# Mutations at the interface of a nanobody and a Sulfobacillus NIPSNAP protein

The target was a NIPSNAP domain-containing protein from Sulfobacillus. Its binding site combined a largely hydrophobic cleft between helices and strands with a neighboring loop and an exposed strand near the C-terminus.

Target sequence: MTRYIVEFRTNPGEGDKAMGLFRQMKEYFKNQHQKTLEVFYQAFGAPGTFQAVMDFESLAQLETLANAIRKDPAYQRLSDEARRVFTADSFSTSVYYQV

Starting nanobody (VHH) sequence: EVQLVESGGGLVQAGESLRLSCAASGSLSLILQMGWYRQPPGKQREGVAAITLLDGTGYAESVKGRFAISKANAKNTVYLQMNSLRPEDTAVYYCKVKTLRDTYWGQGTQVTVSS

A model of the two together, with the target as the first chain:
């Protein structure tokens, strides 16, 4: 199992928009790619901090998804909506293998 | 063995646009994240824009609505479109690339915005 994780923060005042965007992103990945996106709020630590998590059978499956969404206008619209919601210097992206 | 080549900087007047590019080459593992940082004269380096493998994007508040980050995965290249430039955008701009194995920084490209 390959786990893709992005930790990030929302910009001040964007909380409601972020929650709506998470819902739309979850629906997109479930309906279009049969992938489950999970989003977690950091209960202790920096305010407004979240993790988005998606699991894959392999690194190759993750790469295939990355290529597919790049070509999909529906996903590009969601990504465009996200551009004002998240803070640039908060992104931390990681990939883990199950041991 | 990984090299980052930045381009597109220069001197422009306030209100004009510039497009920065950063091409990564060499023995690259999967790129997880690419981004742009800047260091204004006499100030600390600050994040400007970032884009993830699955196209999550984020911007500094000061550039939101004026700058746009994009990437060309086939070329391992990240871009920063900078519109409506202001004198306070004057800085050395650095490309950052995070892969599975390591994090790499470009040498920087100067952007100077005159009033």
């Amino acid at each position: 199992m390959t786990r893709y994780i992005v930790e990030f923060r929302t910009n001040p005042g964007e909380g409601d928009k972020a929650m709506g965007l998470f819902r739309q992103m979850k629906e997109y990945f479930k309906n279009q790619h049969q992938k489950t996106l999970e989003v977690f709020y950091q209960a202790f630590g920096a305010p407004g901090t979240f993790q988005a998590v998606m699991d894959f059978e392999s690194l190759a499956q993750l790469e295939t998804l990355a290529n597919a969404i790049r070509k999909d206008p529906a996903y590009q619209r969601l990504s465009d909506e996200a551009r004002r919601v998240f803070t640039a210097d908060s992104f931390s992206t990681s990939v883990y293998y199950q041991v | 063995e990984v090299q980052l080549v930045e381009s597109g900087g220069g001197l422009v007047q306030a209100g004009e646009s510039l497009r920065l590019s950063c091409a990564a080459s060499g023995s690259l593992s999967l790129i997880l994240q690419m981004g742009w940082y800047r260091q204004p004269p006499g100030k600390q380096r600050e994040g400007v824009a970032a884009i993830t493998l699955l196209d999550g994007t984020g911007y500094a508040e000061s550039v939101k609505g004026r700058f746009a980050i994009s990437k060309a995965n086939a070329k391992n290249t990240v871009y920063l479109q900078m519109n409506s430039l202001r004198p306070e955008d004057t800085a050395v701009y650095y490309c950052k690339v995070k892969t599975l194995r390591d994090t790499y920084w470009g040498q920087g490209t100067q952007v100077t915005v005159s009033s």

Residues were numbered sequentially along each chain, not by an antibody scheme, and all mutations were in the binder. Initially, CDR2 placed L53 and L54 in the cleft, while Q33 of CDR1 and K98 of CDR3 hydrogen-bonded to the exposed target strand, which included F91 and T93. All structures and binding effects were computed, and none was tested experimentally. Each design was built on and compared with the baseline, the best sequence up to that point.

## CDR3 and the flanks of the interface

T99D, in CDR3, was predicted to strengthen binding and entered the baseline. Neither threonine nor aspartate made lasting contact with the target, so the contacts did not explain the gain.

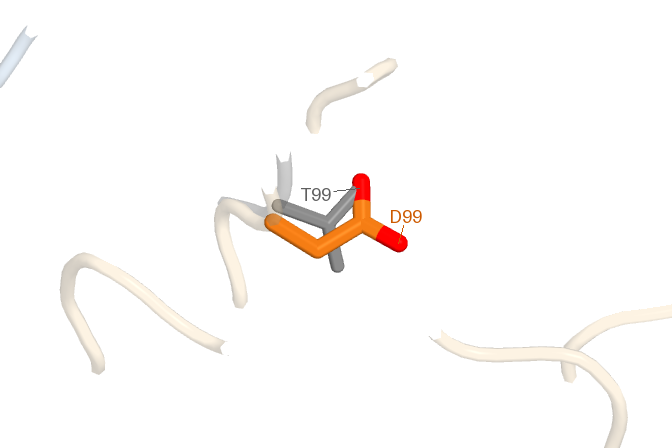
T99D, with the old side chain in gray and the new in orange; target residues, blue in other close-ups, are too distant to be drawn. These views use one predicted model apiece and draw its polar contacts as dashes; a bond that most other predictions lack is treated as absent in the text.

Computed binding went down sharply with L32K and G58H. L32 had rested on target T93, S94 and V95, and G58 had grazed the loop around target A88. The design could not be placed reliably on the target. Charge at 32 or bulk at 58 may have been responsible.

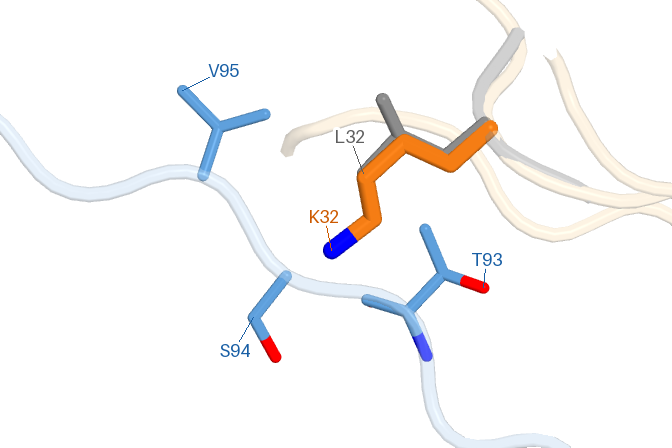
L32K, laid onto the baseline pose, beside target T93, S94 and V95.

T57S left predicted binding essentially unchanged and was not kept. Both CDR2 side chains only brushed target S79, A82, R83, F86 and F91, suggesting that the threonine methyl group contributed little.

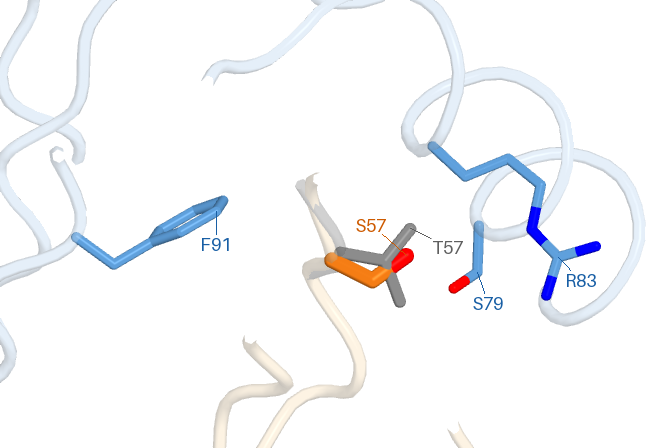
T57S with target S79, R83 and F91.

## The exposed strand and the rim of the cleft

For K98L, the predicted effect was strongly negative. Lysine had donated a hydrogen bond to the backbone of target T93. Leucine lay against the same residue but had no side-chain donor, and nonpolar contact apparently could not replace that bond.

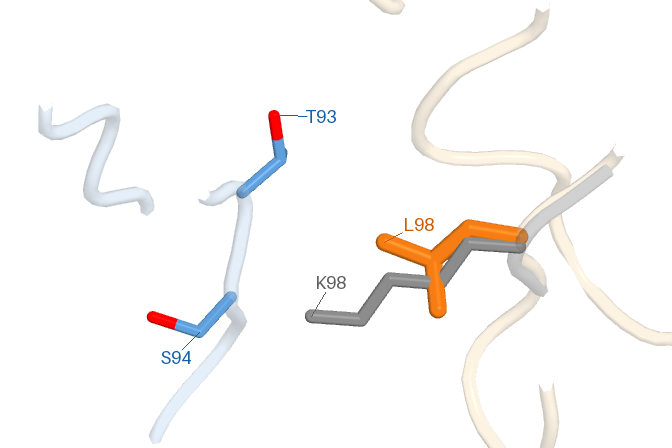
K98L beside target T93 and S94.

Q33N with L53M was expected to hurt binding. Q33 had leaned on target F91 and hydrogen-bonded to the F91 and T93 backbone and the T93 side chain; asparagine, a methylene shorter, scarcely reached them. Methionine at 53 retained target L62 and A66 but exchanged Y4 for E63. Either change could have caused the decline.

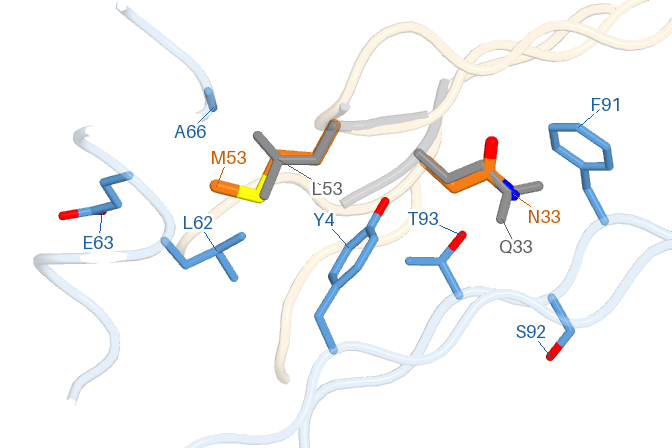
Q33N and L53M with target Y4, L62, E63, A66, F91 and T93.

L32D was predicted to weaken binding greatly, and no reliable binding geometry emerged. The substitution put a short, charged group where leucine had covered target T93, S94 and V95. Stripping water from a carboxylate against this uncharged patch was probably costly.

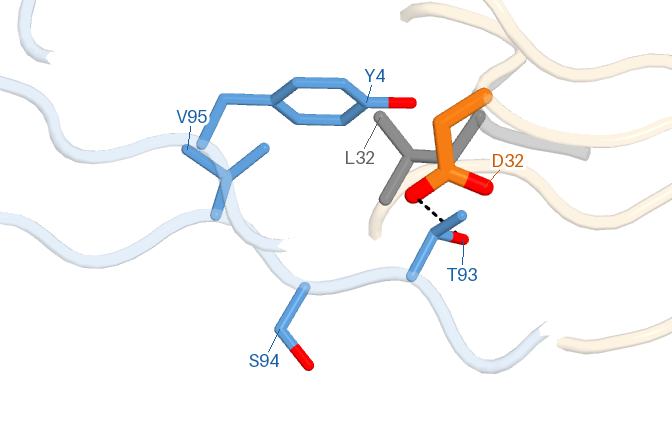
L32D with target Y4, T93, S94 and V95.

Combining T52L and L53H sent computed binding far down. Leucine at 52 added target V6 to the existing F91 contact. Histidine at 53 kept target A66 and hydrogen-bonded to E63 but gave up Y4 and L62. Farther away, binder Y59 lost its backbone hydrogen bond with target F86, and binder K64 its packing against R84, suggesting that the pair disturbed how CDR2 was seated.

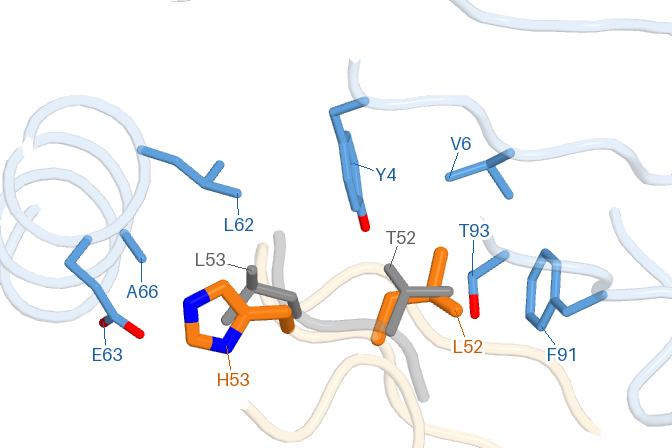
T52L and L53H among target Y4, V6, L62, E63, A66 and F91.

## CDR2 in the cleft and along the target loop

D55M with G58T was expected to hurt considerably. D55 had hydrogen-bonded to target Q76 and, through its backbone, S79; methionine instead reached inward to target V6, F8, M25 and A52. Threonine at 58 pressed on target A88 and F91, which glycine had only skimmed. Binder L54 shifted within the cleft, and the Y59 backbone bond and K64 packing were again lost. Deeper burial seemed to come at the expense of the surrounding interface.

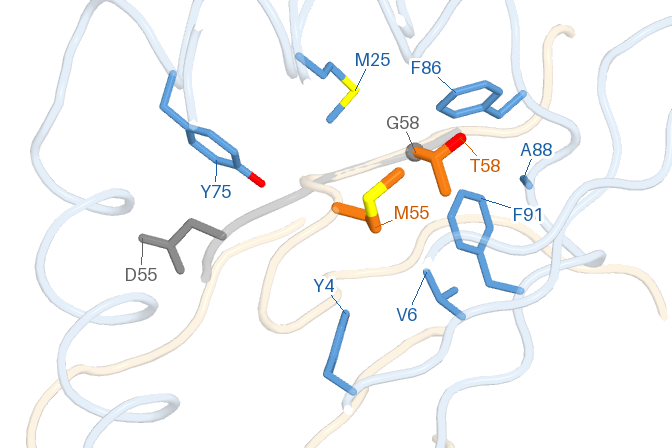
D55M and G58T, with the old binder laid onto the new pose, near target V6, M25, A88 and F91.

D55E with G56I was expected to help, and both mutations were carried forward. Glutamate traded the bond to target Q76 for contact with Y75 and kept the backbone bond to S79. Isoleucine settled against target F86 and F91, where glycine had hardly reached F91. Covering these aromatic rings plausibly outweighed the loss of contact between binder L54 and target L62, although neither mutation was examined alone.

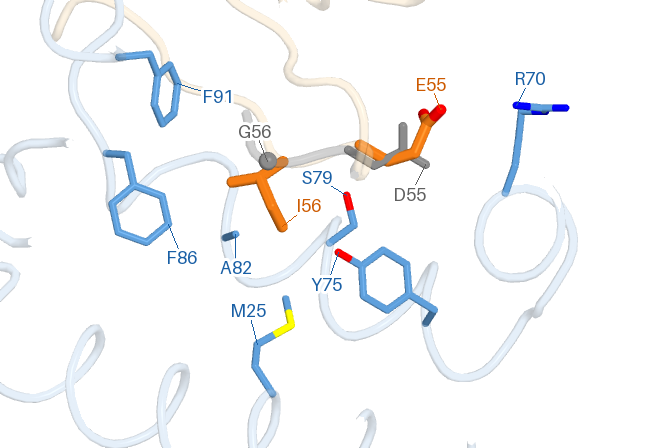
D55E and G56I with target Y75, S79, F86 and F91.

The predicted effect of L32Y with E55S was large and negative. Tyrosine kept target T93 and V95 but not S94, while serine lost the backbone bond to S79 and most contact with Y75. Binder I56 gained target A82, but Q33 no longer rested on F91. Bulk at 32 and reduced reach at 55 were both possible causes.

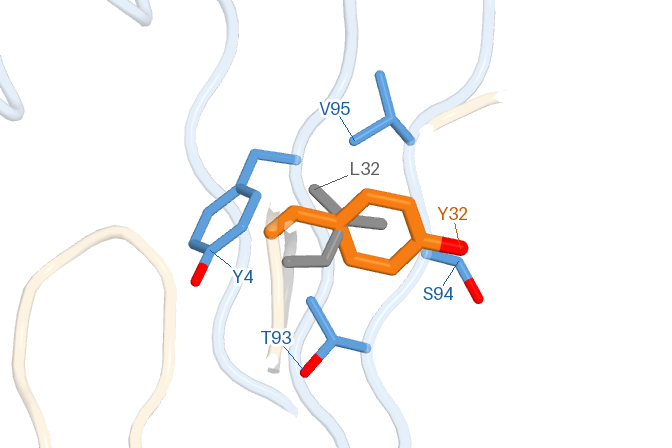
L32Y beside target Y4, T93, S94 and V95.

With A50V and Y59R, computed binding went down. Valine added target A88 to alanine's contact with F91. Arginine preserved the backbone bond with target F86, touched R84 and hydrogen-bonded to the R83 backbone, but brought its positive charge close to that of R83. Binder K71 likewise approached target R70, and Q33 lost its packing on F91. Repulsion may have offset the added contacts.

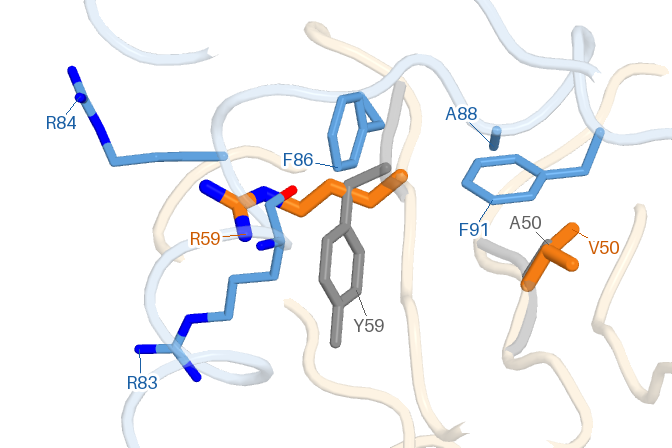
A50V and Y59R with target R83, R84, F86, A88 and F91.

The design carrying L32T and L54F was predicted to strengthen binding and became the baseline. Threonine exchanged leucine's broader coverage of the strand for contact and a hydrogen bond with target T93. Phenylalanine retained target Y4, A66 and I69 and the backbone bond to Y75, and also reached target F29, M54, L62 and L65. At target S79, packing by binder I56 replaced the E55 backbone bond. The ring appeared to fill the hydrophobic cleft more completely, but its share of the gain could not be separated from threonine's.

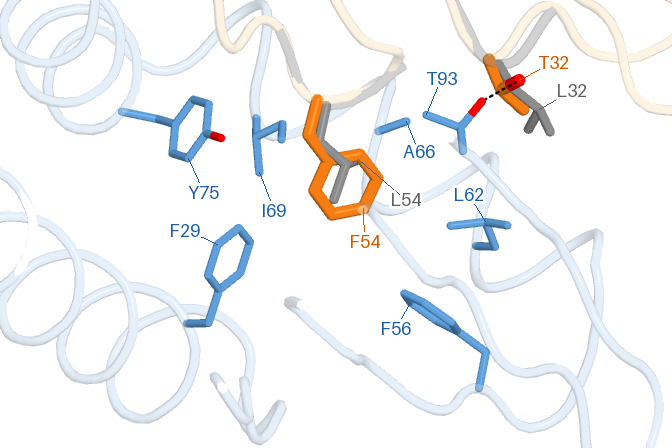
L32T and L54F with target F29, L62, A66, I69, Y75 and T93.

## Strand contacts from CDR1 and CDR3, and the adjoining CDR2 surface

T32S with Q33Y was predicted to weaken binding. Serine reproduced threonine's interactions with target T93, whereas tyrosine stayed against F91 without glutamine's hydrogen bonds to the F91 backbone and T93. This pointed to position 33, though it did not isolate it.

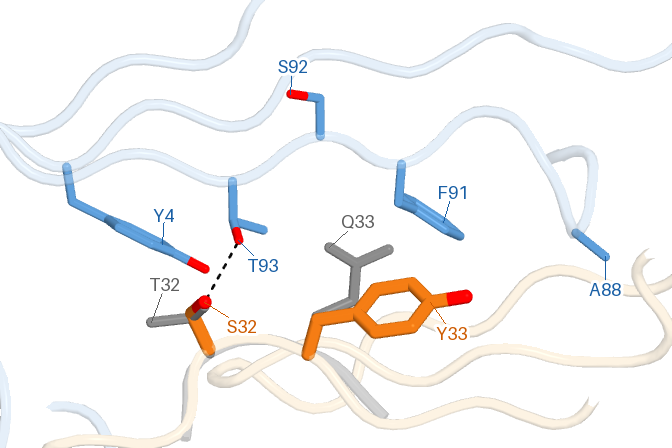
T32S and Q33Y beside target Y4, F91, S92 and T93.

Computed binding dropped steeply for T32I with G58W. Isoleucine touched target T93 but lacked the hydroxyl to bond with it. Tryptophan spread over target A88, D89 and F91, while binder Q33 and A50 lost their hold on F91. The large ring probably crowded them out, and a new salt bridge from binder E55 to target R70 did not compensate.

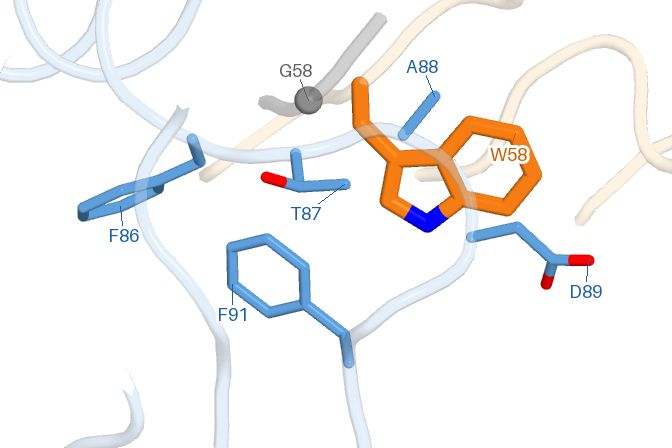
G58W with target F86, T87, A88, D89 and F91.

L30H together with K98R had a strongly negative predicted effect. Position 30 moved from target E63 to L59, and arginine maintained the hydrogen bond to the T93 backbone. Target R70 gained a salt bridge with binder E55 but also a nearby like charge in K71. These modest shifts did not account for so large a loss.

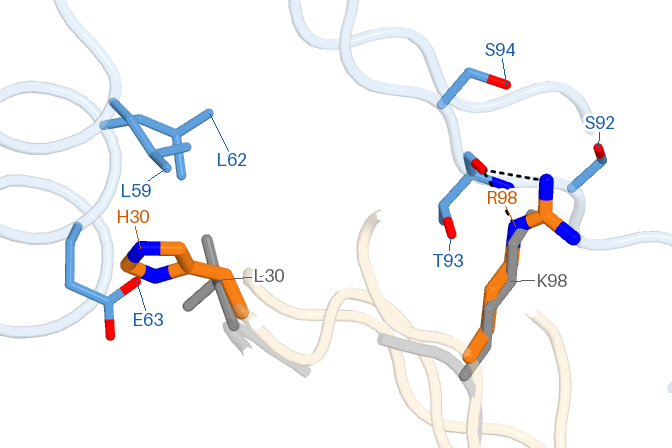
L30H and K98R with target L59, E63 and T93.

T32A with Q33S was expected to hurt binding severely. Alanine remained against target T93 without a hydrogen bond, and serine, unlike glutamine, made no persistent contact. Shortening both residues presumably removed the polar attachment of CDR1 to the strand.

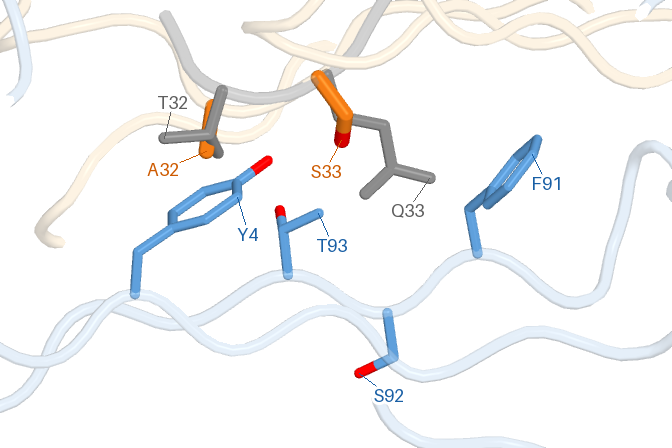
T32A and Q33S near target Y4, F91, S92 and T93.

Pairing A50I with F54Y lowered computed binding. Isoleucine added target A88, as valine had, and binder Q33 again lost its packing on F91. Tyrosine hydrogen-bonded to the target L62 backbone but no longer packed against target M54 or L62. Crowding at 50, or a hydroxyl in a nonpolar cleft, could have explained the result.

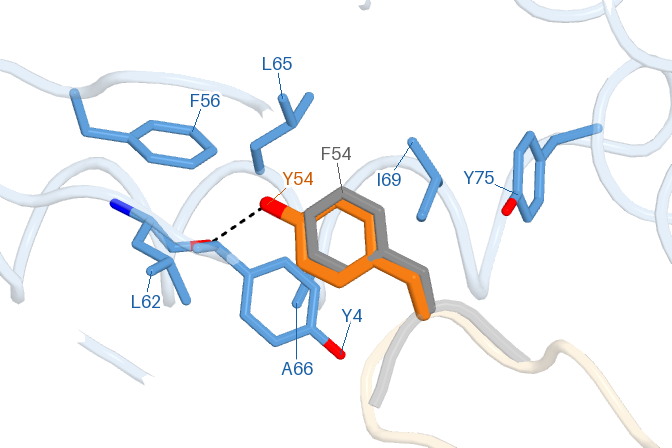
F54Y among target Y4, L62, L65, A66, I69 and Y75.

The reversion F54L, combined with K98N, was predicted to weaken binding substantially. Leucine relinquished target F29, M54, L62 and L65, asparagine did not reach the T93 backbone, and binder T32 also lost its bond to T93. The restored backbone bond from binder E55 to target S79 was apparently too little to balance losses at both cleft and strand.

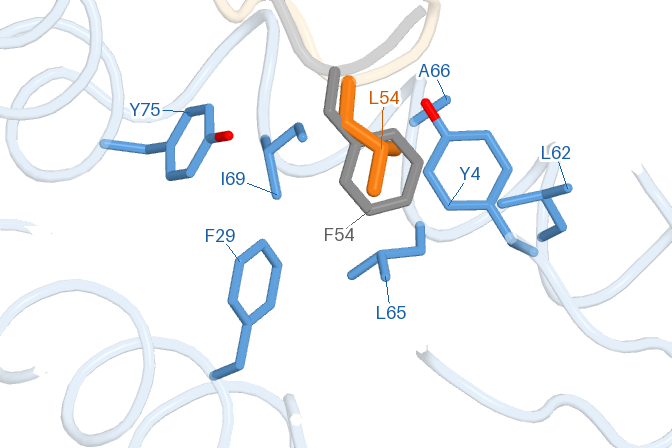
F54L among target Y4, F29, L62, L65, A66 and I69.

## The interface as a whole

The best design carried L32T, L54F, D55E, G56I and T99D, and its predicted binding was far stronger than that of the starting nanobody.

Final sequence: EVQLVESGGGLVQAGESLRLSCAASGSLSLITQMGWYRQPPGKQREGVAAITLFEITGYAESVKGRFAISKANAKNTVYLQMNSLRPEDTAVYYCKVKDLRDTYWGQGTQVTVSS

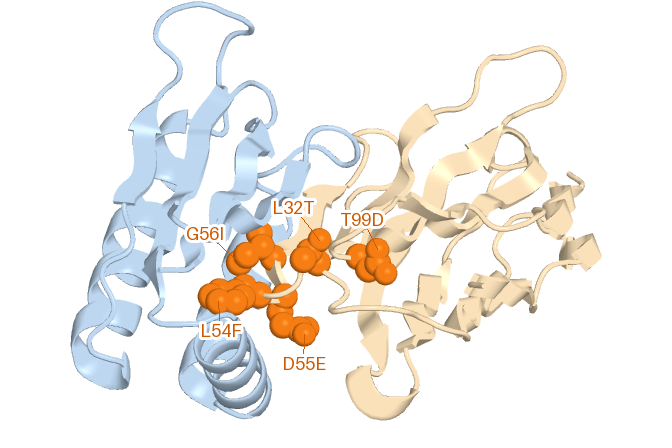
The final complex, with the target in pale blue, the binder in pale orange and side chains that differ from the start as orange spheres.

The predictions favored a hydrophobic CDR2 tip, with leucine at 53 against target Y4, L62 and A66, phenylalanine at 54 in the cleft, and isoleucine at 56 over target F86 and F91. At the exposed strand they favored hydrogen-bonding side chains of suitable reach: T32 and Q33 for target T93, with Q33 and K98 also engaging the backbone. Binder Y59 and K64 extended the interface to target R83, R84 and F86, and E55 lay against R70. Support for T32, F54, E55 and I56 came from paired mutations, whereas D99 was favored on its own without a steady contact.

The models disfavored charge at binder position 32 and loss of the backbone hydrogen bond at 98. Designs that replaced Q33 or L53, enlarged A50 or G58, or put arginine beside target R83 also fared worse, although each carried a second mutation. Added bulk was favored where it filled nonpolar space while preserving the hydrogen bonds to the target strand and loop.